Our target was YbeY from the Terrabacteria group, a bacterial endoribonuclease best known for its part in ribosomal RNA maturation. The sequence we worked with may be a single domain of it. The binder was a nanobody, numbered here straight along its chain.

The site mixed several kinds of surface. There was a greasy patch built from strand and helix residues, a run of polar and positively charged loop, and an acidic residue close to an exposed tyrosine. Every structure and every change in binding I'll describe was computed by a model; none of it was measured in a laboratory.

The target sequence: MKQMENSFVEINRKFLNIIKPQIIKNCAMASLDIGSKSKCKETISISVITKSKMVELNKQFLQENHPTDVLAFPYSENWFFGRPVKNTKRDGEQKNHLGDIFLCFPIVEEQSKTLNTGLNLEINIMVAHGTLHLLGYDHETSDDQKEMIEKTVEIIKHLKLDHIKAKLSLEKRNE

The starting nanobody: DVQLQASGGGSVQAGGSLRLSCVASQNLSYGMSLGWYRQVPGSQRERVALILPDFKLYAGSVEGRFTISRDNAKNSIYLQMNNLKPEDSAVYYCRAALRYDYWGQGTQVTVSS

Predicted complex (target, then binder):
Amino acid sequence: MKQMENSFVEINRKFLNIIKPQIIKNCAMASLDIGSKSKCKETISISVITKSKMVELNKQFLQENHPTDVLAFPYSENWFFGRPVKNTKRDGEQKNHLGDIFLCFPIVEEQSKTLNTGLNLEINIMVAHGTLHLLGYDHETSDDQKEMIEKTVEIIKHLKLDHIKAKLSLEKRNE
Amino acid sequence: DVQLQASGGGSVQAGGSLRLSCVASQNLSYGMSLGWYRQVPGSQRERVALILPDFKLYAGSVEGRFTISRDNAKNSIYLQMNNLKPEDSAVYYCRAALRYDYWGQGTQVTVSS
């Protein structure tokens, strides 16, 4: 029996009949395991929110007046492409907190239709994307983008989802 | 390291109110992710409320009844619980997370019909 979980998922009740928390939790755990190049016991928090709440977040933290699909708040600058930059020791009961991820469900749903990925695949891509950002991945250069796509596809394949469709879609996106 | 001490739990009749408090041993950083969680035996711990500096988010089952707040001068996090229901009975844990994930020891809330 686990004493503590690595991920905490909260879904706005409007979406609970559409998305089960376990789907997001499974993706977050796979993303932490696959995205980290060392054993990762870090925690993350994932909230599935409305468009109005995402607008509120963007106004307060990024001074933008429109929502986005996913927003990740890293609380540690000590990660670089899946590796901790500093060697920090933790006891067995206390975990580092990587950060918080906010998913705007209405935008992710719209994206799944526009990108023809389907809702389930698109949600998993967005959770993986947010988690990899917390682990210090980015897409500033083409090599960085390629590494992030490869990790995302690896996560999707591990979850037994359509990783071929995911790879083709991710290679076309301008993110 | 941050130590969190939760208090304010107890027994109350349905419709009543309780105020939970969580005192940190050190200053709570402006950017910390602060929250209250609850757990019924045999279930996973679930988030009840989250507070960032000016942003608050609540579980649907408590929205409109519970209010999370912080008092940086007292290094404290609060959960005001109004119109309590038997379904709110649980052990409540406060959480503070930035670089590390800190949890309070829990305080029992019992709501009787």
């Amino acid at each position: 029996m686990k004493q503590m979980e690595n991920s905490f998922v909260e879904i706005n009740r409007k979406f609970l009949n559409i998305i089960k928390p376990q789907i997001i939790k499974n993706c977050a755990m796979a993303s932490l395991d696959i995205g980290s190049k060392s054993k990762c016991k870090e925690t993350i928090s994932i909230s599935v929110i409305t468009k109005s709440k995402m607008v509120e977040l963007n106004k307060q933290f990024l001074q933008e007046n429109h929502p986005t699909d996913v927003l990740a708040f890293p609380y540690s600058e000590n990660w670089f492409f899946g590796r901790p930059v500093k060697n920090t020791k933790r006891d067995g009961e206390q975990k580092n907190h990587l950060g918080d991820i906010f998913l705007c469900f209405p935008i992710v749903e719209e994206q799944s239709k526009t990108l023809n990925t389907g809702l389930n695949l698109e949600i998993n891509i967005m959770v993986a994307h947010g988690t990899l950002h917390l682990l210090g991945y980015d897409h500033e250069t083409s090599d960085d983008q390629k590494e992030m796509i490869e990790k995302t596809v690896e996560i999707i394949k591990h979850l037994k989802l359509d990783h071929i469709k995911a790879k083709l879609s991710l290679e076309k996106r301008n993110e | 390291d941050v130590q969190l001490q939760a208090s304010g739990g107890g027994s109350v009749q349905a419709g009543g109110s309780l105020r939970l408090s969580c005192v940190a041993s050190q200053n709570l950083s402006y950017g910390m992710s602060l929250g209250w969680y609850r757990q019924v035996p045999g279930s996973q711990r679930e988030r009840v409320a989250l507070i960032l500096p000016d942003f608050k988010l609540y579980a649907g089952s408590v929205e409109g009844r519970f209010t999370i707040s912080r008092d940086n001068a007292k290094n404290s996090i609060y959960l005001q619980m109004n119109n309590l229901k038997p379904e709110d009975s649980a052990v409540y844990y406060c959480r503070a997370a930035l670089r590390y994930d800190y949890w309070g020891q829990g305080t029992q809330v019992t709501v009787s019909s």

In the starting pose, the second binder loop, CDR2, lay over the target's greasy patch: Ile49, Leu57, Phe61 and Phe102, with Lys53 at its edge. The third loop, CDR3, ran along target residues Gln94 to His97. In the first loop, CDR1, the binder's Ser33 sat near the target's Tyr75 and Asp100. This design was our first incumbent.

We began in CDR2 with D54N + K56I. The binder's Asp54 had made only light contact with the target's Glu56 and Gln60, while Lys56 had bonded to Lys53 through its backbone. When D54N + K56I was introduced into the incumbent, predicted binding to the target weakened sharply. The model no longer settled on a believable placement, so there were no new contacts to read. Neither mutation could be singled out, and the old contacts didn't explain so large a loss. The incumbent stayed.

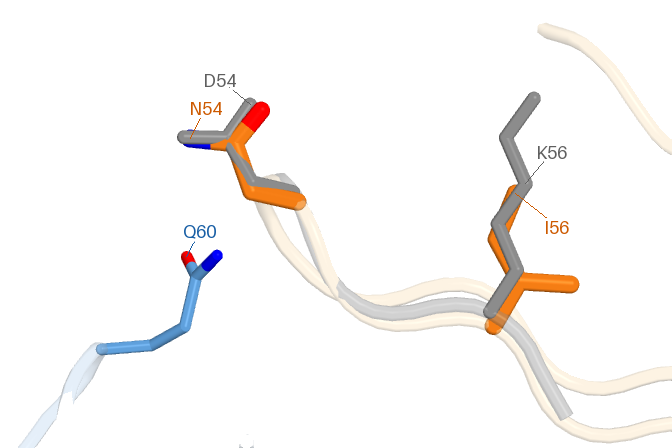
Close-up of D54N + K56I near the target's Gln60, with the old side chains in gray, the new ones in orange and the target in blue. Each close-up shows one of several predicted models, with close polar atoms joined by dashes; a bond that most other predictions lack is treated as absent in the text.

Next came CDR3, with Y100L + D101S. Tyr100 had lain against the target's Gln94 and Asn96. Asp101 had hydrogen-bonded to Thr43, paired backbone to backbone with Lys95, and packed against that lysine too. The Y100L + D101S variant's predicted affinity for the target decreased by a wide margin, again without a dependable pose. One likely factor was the loss of the aspartate's negative charge beside Lys95, though the change at 100 came along with it. The incumbent was kept.

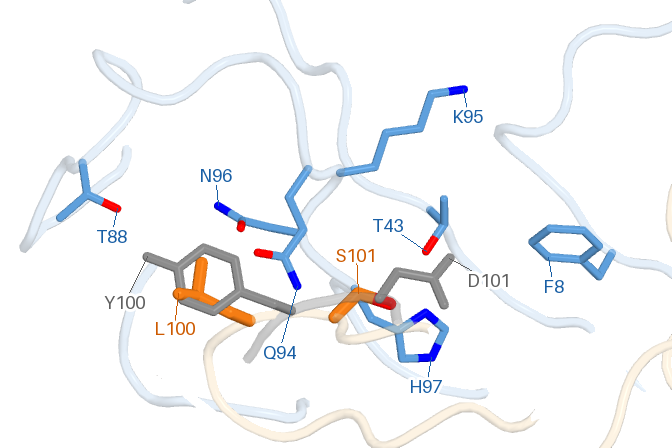
Close-up of Y100L + D101S, with target residues Phe8, Thr43, Thr88, Gln94, Lys95, Asn96 and His97.

Back in CDR2, the variant was D54Y + F55N. Asp54 had only its light touch on Glu56 and Gln60. Phe55 was far busier, sitting against Lys53, Glu56, Leu57 and Phe102 of the target. Under D54Y + F55N, predicted affinity for the target went down steeply, and the model offered no placement it could stand behind. Asparagine is smaller and polar, so it probably couldn't replace a phenylalanine against Leu57 and Phe102. The incumbent carried on unchanged.

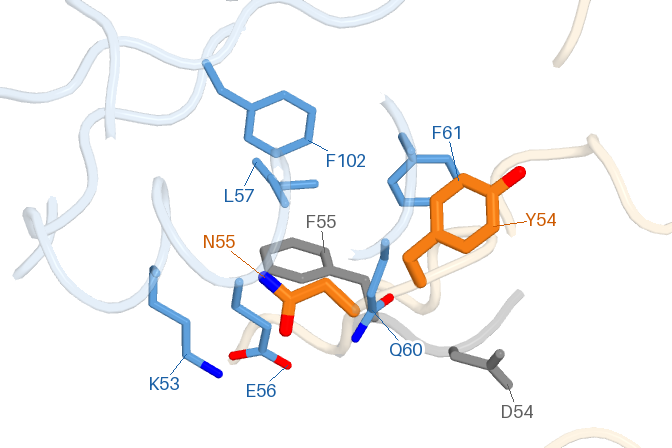
D54Y + F55N laid onto the earlier design's pose, with target residues Lys53, Glu56, Leu57, Gln60, Phe61 and Phe102.

Then L52V + L57Q, still in CDR2. Leu52 had rested on Phe61 and Phe102, and Leu57 on Ile49 and Lys53. The entry for L52V + L57Q, as predicted, was a severe regression from the incumbent. No trustworthy pose came back. A polar glutamine facing Ile49 was a plausible part of the trouble, but the valine may have contributed as well. We went on from the same incumbent.

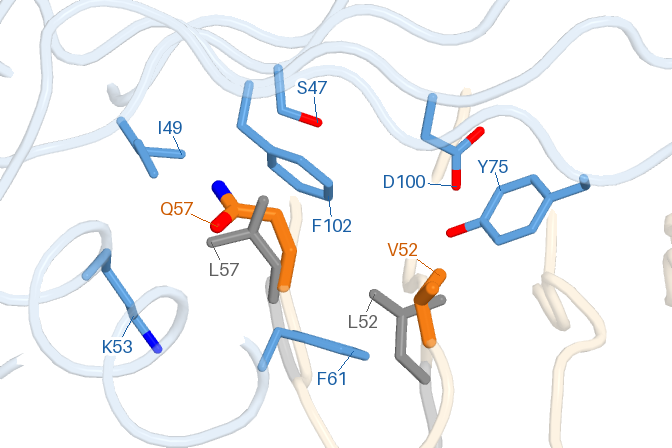
Close-up of L52V + L57Q, with target residues Ser47, Ile49, Lys53, Phe61, Tyr75, Asp100 and Phe102.

Position 57 came up again in L57A + A97L, which paired it with CDR3. Leu57 had its contacts with Ile49 and Lys53, and the small Ala97 lay against the target's His97. The complex formed by the target and the binder bearing L57A + A97L was predicted to be far looser than with the incumbent, and its arrangement was left unresolved. Alanine probably filled too little of the space beside Ile49, although the larger leucine at 97 could also have done harm. The incumbent held its place.

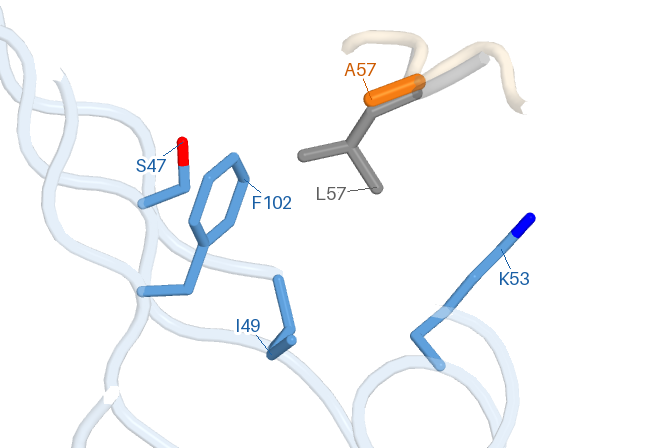
L57A laid onto the earlier design's pose, with target residues Ser47, Ile49, Lys53 and Phe102.

The next variant was L57N + A59H. Leu57 had the same two partners, and Ala59, at the end of CDR2, just grazed the target's Glu10. The L57N + A59H form of the binder was predicted to grip the target much less tightly. Here too the model gave no clear picture of the complex. Asparagine is polar and shorter than leucine, a likely poor match for Ile49, but the histidine's share was unknown. The incumbent remained.

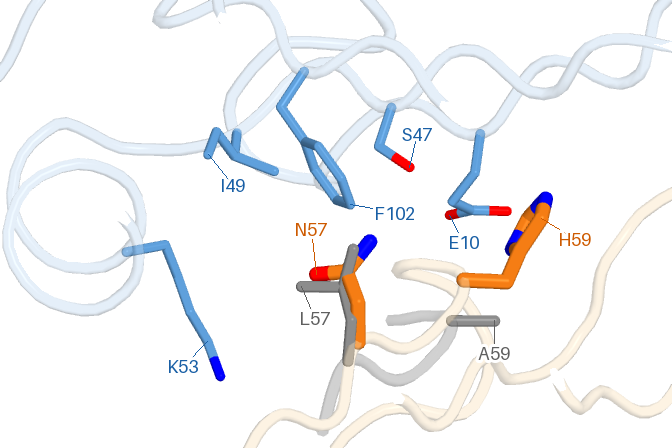
Close-up of L57N + A59H, with target residues Glu10, Ser47, Ile49, Lys53 and Phe102.

Now P53R + K56I, which brought K56I back with a different partner. Pro53 had packed against the target's Phe61, and Lys56 had its backbone bond to Lys53. When P53R + K56I was introduced into the incumbent, predicted binding to the target improved. Arg53 still lay on Phe61, and Ile56 kept the backbone bond, which doesn't depend on the side chain. Elsewhere, Leu52 gained contact with Tyr75, while Arg95 lost its packing on Phe8. Taking a positive charge away from the neighborhood of Lys53 may have helped, but the two mutations weren't separated. Both were carried forward, and this became the incumbent.

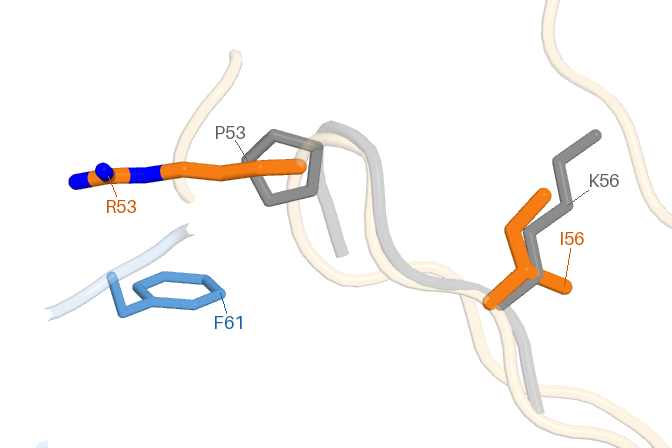
Close-up of P53R + K56I beside the target's Phe61.

On that background we looked at L52I + D54R. Leu52 now touched Phe61, Tyr75 and Phe102, and Asp54 made light contact with Gln60. The L52I + D54R variant's predicted affinity for the target decreased, a plain loss rather than a collapse. This time there was a pose to inspect. Ile52 kept only Phe61, Arg54 gained a backbone hydrogen bond to Gln60, and Arg47 lost its hydrogen bond to Ser45. Isoleucine's different shape probably cost the contacts with Tyr75 and Phe102, and the new bond didn't make up for it. The incumbent stayed.

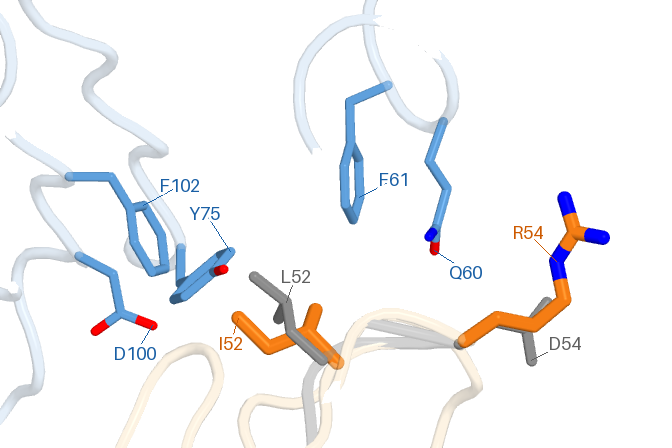
Close-up of L52I + D54R, with target residues Gln60, Phe61, Tyr75, Asp100 and Phe102.

Position 52 appeared again in L52H + D101Q. Leu52 had its three partners, Phe61, Tyr75 and Phe102. Asp101 hydrogen-bonded to Thr43 and paired through its backbone with Lys95. Under L52H + D101Q, predicted affinity for the target went down heavily, and the binding mode was lost from view. Glutamine is neutral, so the negative charge near Lys95 was gone once more, a reasonable suspect alongside the histidine. Neither mutation was kept.

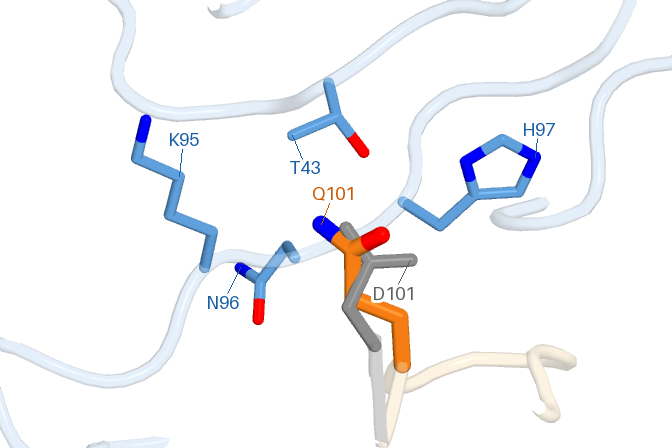
D101Q laid onto the earlier design's pose, with target residues Thr43, Lys95, Asn96 and His97.

L50I + L57I was a gentler pair on paper, since leucine and isoleucine have the same atoms in a different arrangement. Leu50 had packed on Phe102, and Leu57 on Ile49 and Lys53. The entry for L50I + L57I, as predicted, was a steep regression from the incumbent, and no pose could be relied on. Greasiness was preserved, so side-chain shape probably mattered at one or both positions. The incumbent was unchanged.

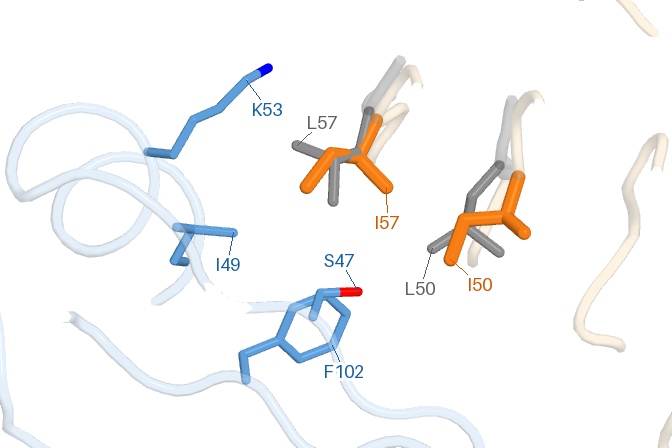
Close-up of L50I + L57I, with target residues Ser47, Ile49, Lys53 and Phe102.

In CDR3 we then had Y100W + Y102N. Tyr100 lay against Arg90, Gln94 and Asn96, and Tyr102 had a slight contact with Gln94. The complex formed by the target and the binder bearing Y100W + Y102N was predicted to be very much looser than with the incumbent, with no convincing geometry. Tryptophan's extra bulk may have been hard to fit, but the contacts alone couldn't settle it. We kept the incumbent.

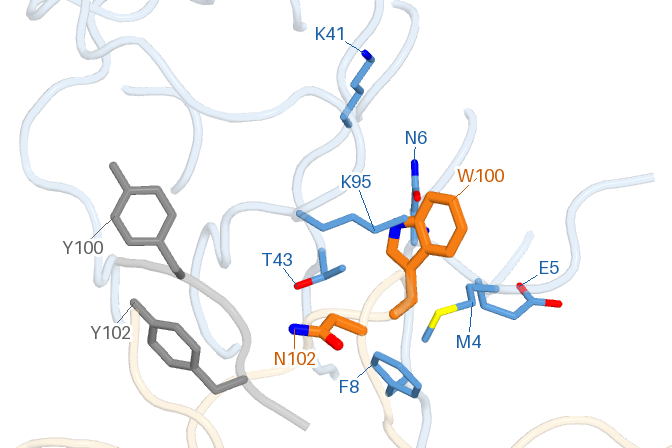
Y100W + Y102N laid onto the earlier design's pose, with target residues Met4, Glu5, Asn6, Phe8, Lys41, Thr43 and Lys95.

S33G + L52S joined CDR1 to CDR2. Ser33 had packed on Tyr75, and Leu52 on Phe61, Tyr75 and Phe102. The S33G + L52S form of the binder was predicted to grip the target far less tightly, and the model couldn't place it with any assurance. A small polar serine was probably a weak substitute for leucine between aromatic residues, though the glycine may have added to the loss. The incumbent went forward as it was.

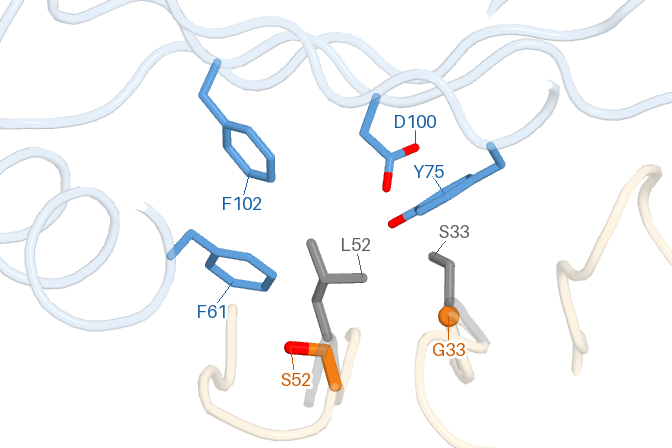
S33G + L52S laid onto the earlier design's pose, with target residues Phe61, Tyr75, Asp100 and Phe102.

Next, two neighbors in CDR3: L98G + R99S. Leu98 only brushed Tyr75 and His97, and Arg99 paired backbone to backbone with His97. When L98G + R99S was introduced into the incumbent, predicted binding to the target improved greatly. Gly98 kept the same faint contacts, and Ser99 kept the backbone pairing. Arg95 regained Phe8 and bonded to Ser45. Arg47 gained a backbone bond to Glu10 but lost its bond to Ser45, while Tyr37 lost Phe8 and Leu52 lost Tyr75. Smaller side chains may have let the loop settle better, but such mixed contacts didn't really explain a gain this large. Both mutations joined the incumbent.

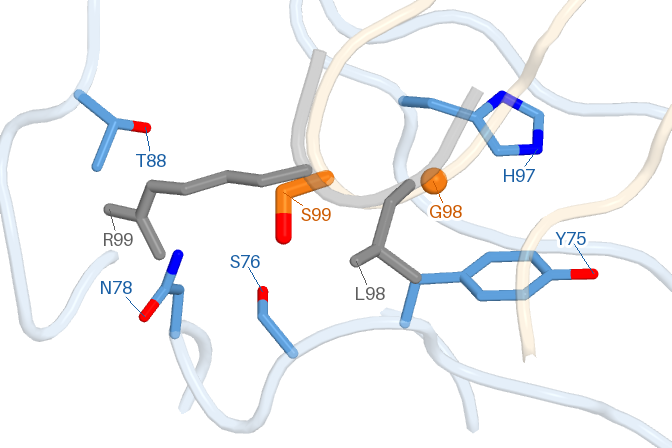
Close-up of L98G + R99S, with target residues Tyr75, Ser76, Asn78, Thr88 and His97.

One of those positions changed again in S33T + S99W. Ser33 now hydrogen-bonded to Asp100, and Ser99 held the backbone pairing with His97. The S33T + S99W variant's predicted affinity for the target decreased dramatically. Thr33 kept its bond to Asp100 and packed on it as well. Trp99 moved onto Ser76 and Thr88, and the pairing with His97 disappeared. Met32 gained Tyr75, but Arg95 lost Ser45 and Tyr102 lost Gln94. The bulky tryptophan probably disturbed the loop. The incumbent stood.

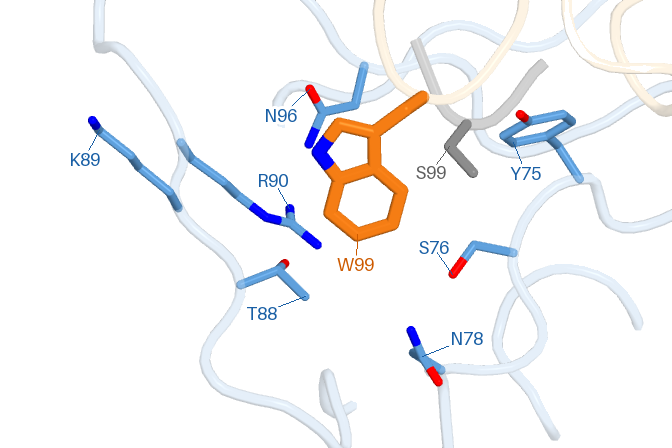
Close-up of S99W, with target residues Tyr75, Ser76, Asn78, Thr88, Lys89, Arg90 and Asn96.

S33Y + G98N followed. Ser33 had its hydrogen bond to Asp100, and Gly98 its faint contact with Tyr75 and His97. Under S33Y + G98N, predicted affinity for the target went down by a large amount. Tyr33 packed on Tyr75 and Asp100 but no longer hydrogen-bonded to the aspartate, and Asn98 touched much what glycine had. Arg95 and Asp101 picked up His97, while Arg47 lost its backbone bond to Glu10 and Asp101 its packing on Thr43. Losing the polar link to Asp100 may have hurt, but so may the asparagine. The incumbent was retained.

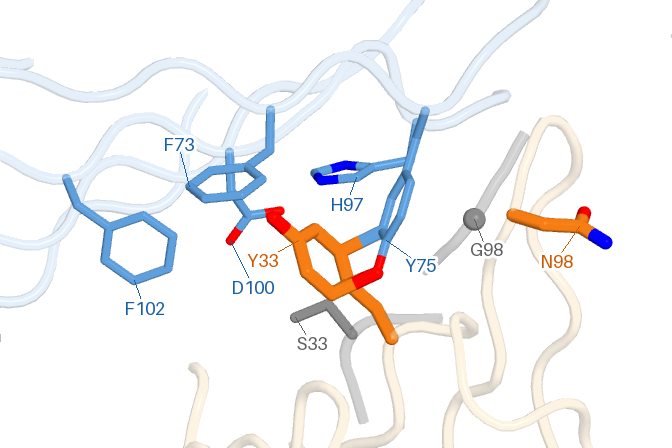
Close-up of S33Y + G98N, with target residues Phe73, Tyr75, His97, Asp100 and Phe102.

Then came S33R + Y100P. Ser33 started from the same bond to Asp100, and Tyr100 lay on Arg90 and Asn96. The entry for S33R + Y100P, as predicted, was an improvement on the incumbent. Arg33 formed a salt bridge with Asp100, packed on it and on Tyr75, and used its side chain to hydrogen-bond to the backbone of Phe73 and Pro74. Pro100 packed on Gln94. Met32 gained Tyr75, Tyr37 regained Phe8 and Arg47 regained its bond to Ser45, though Arg47 lost Glu10 and Arg95 lost Ser45. Opposite charges meeting at Asp100 was the likeliest help, with the proline's share unknown. Both mutations were carried forward.

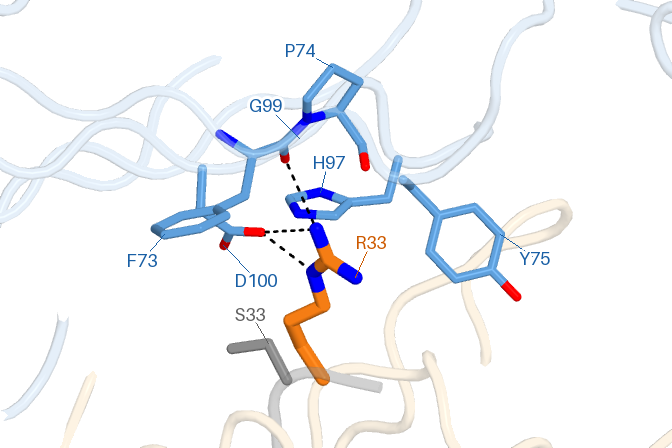
Close-up of S33R, with target residues Phe73, Pro74, Tyr75, His97, Gly99 and Asp100.

That variant finished as the best overall, carrying S33R, P53R, K56I, L98G, R99S and Y100P, and it was predicted to bind far more tightly than the starting nanobody.

The final sequence: DVQLQASGGGSVQAGGSLRLSCVASQNLSYGMRLGWYRQVPGSQRERVALILRDFILYAGSVEGRFTISRDNAKNSIYLQMNNLKPEDSAVYYCRAAGSPDYWGQGTQVTVSS

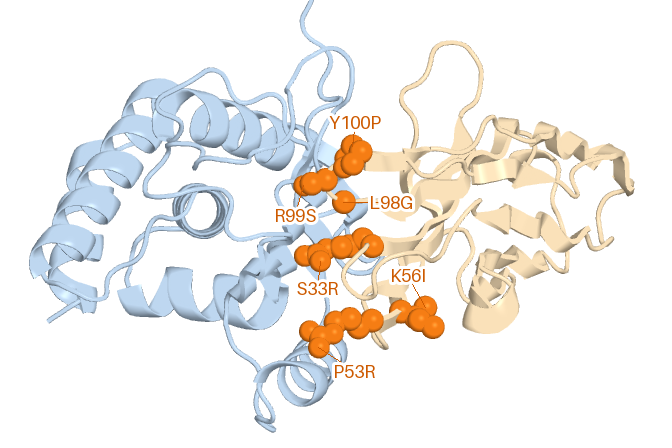
The whole final complex, with the target in pale blue, the binder in pale orange and the side chains that differ from the start as orange spheres.

So what did this target want from a binder, as far as the predictions went? Above all, they favored a greasy CDR2. Leu50, Leu52, Phe55 and Leu57 covered the patch around Ile49, Leu57, Phe61 and Phe102 of the target, and every variant that changed any of them lost ground. Even close relatives such as isoleucine fared badly, so the advice is to keep those side chains, remembering that each was changed alongside something else.

Facing the target's Asp100, the predictions favored a positive, hydrogen-bonding side chain at 33; glycine, threonine and tyrosine all appeared in losing pairs. In CDR3, they favored small residues at 98 and 99, with the backbone pairing to His97 intact, and Asp101 left in place near Lys95. At 100, proline was in a winning pair, while leucine and tryptophan were in losing ones, so the original tyrosine wasn't essential.

Arginine at 53 and isoleucine at 56 did well together, but isoleucine at 56 also sat in a losing pair with D54N. Asp54 was best left alone, since all its replacements came in losing pairs. What to avoid, then, was polar or undersized side chains against the greasy patch and bulk at 99.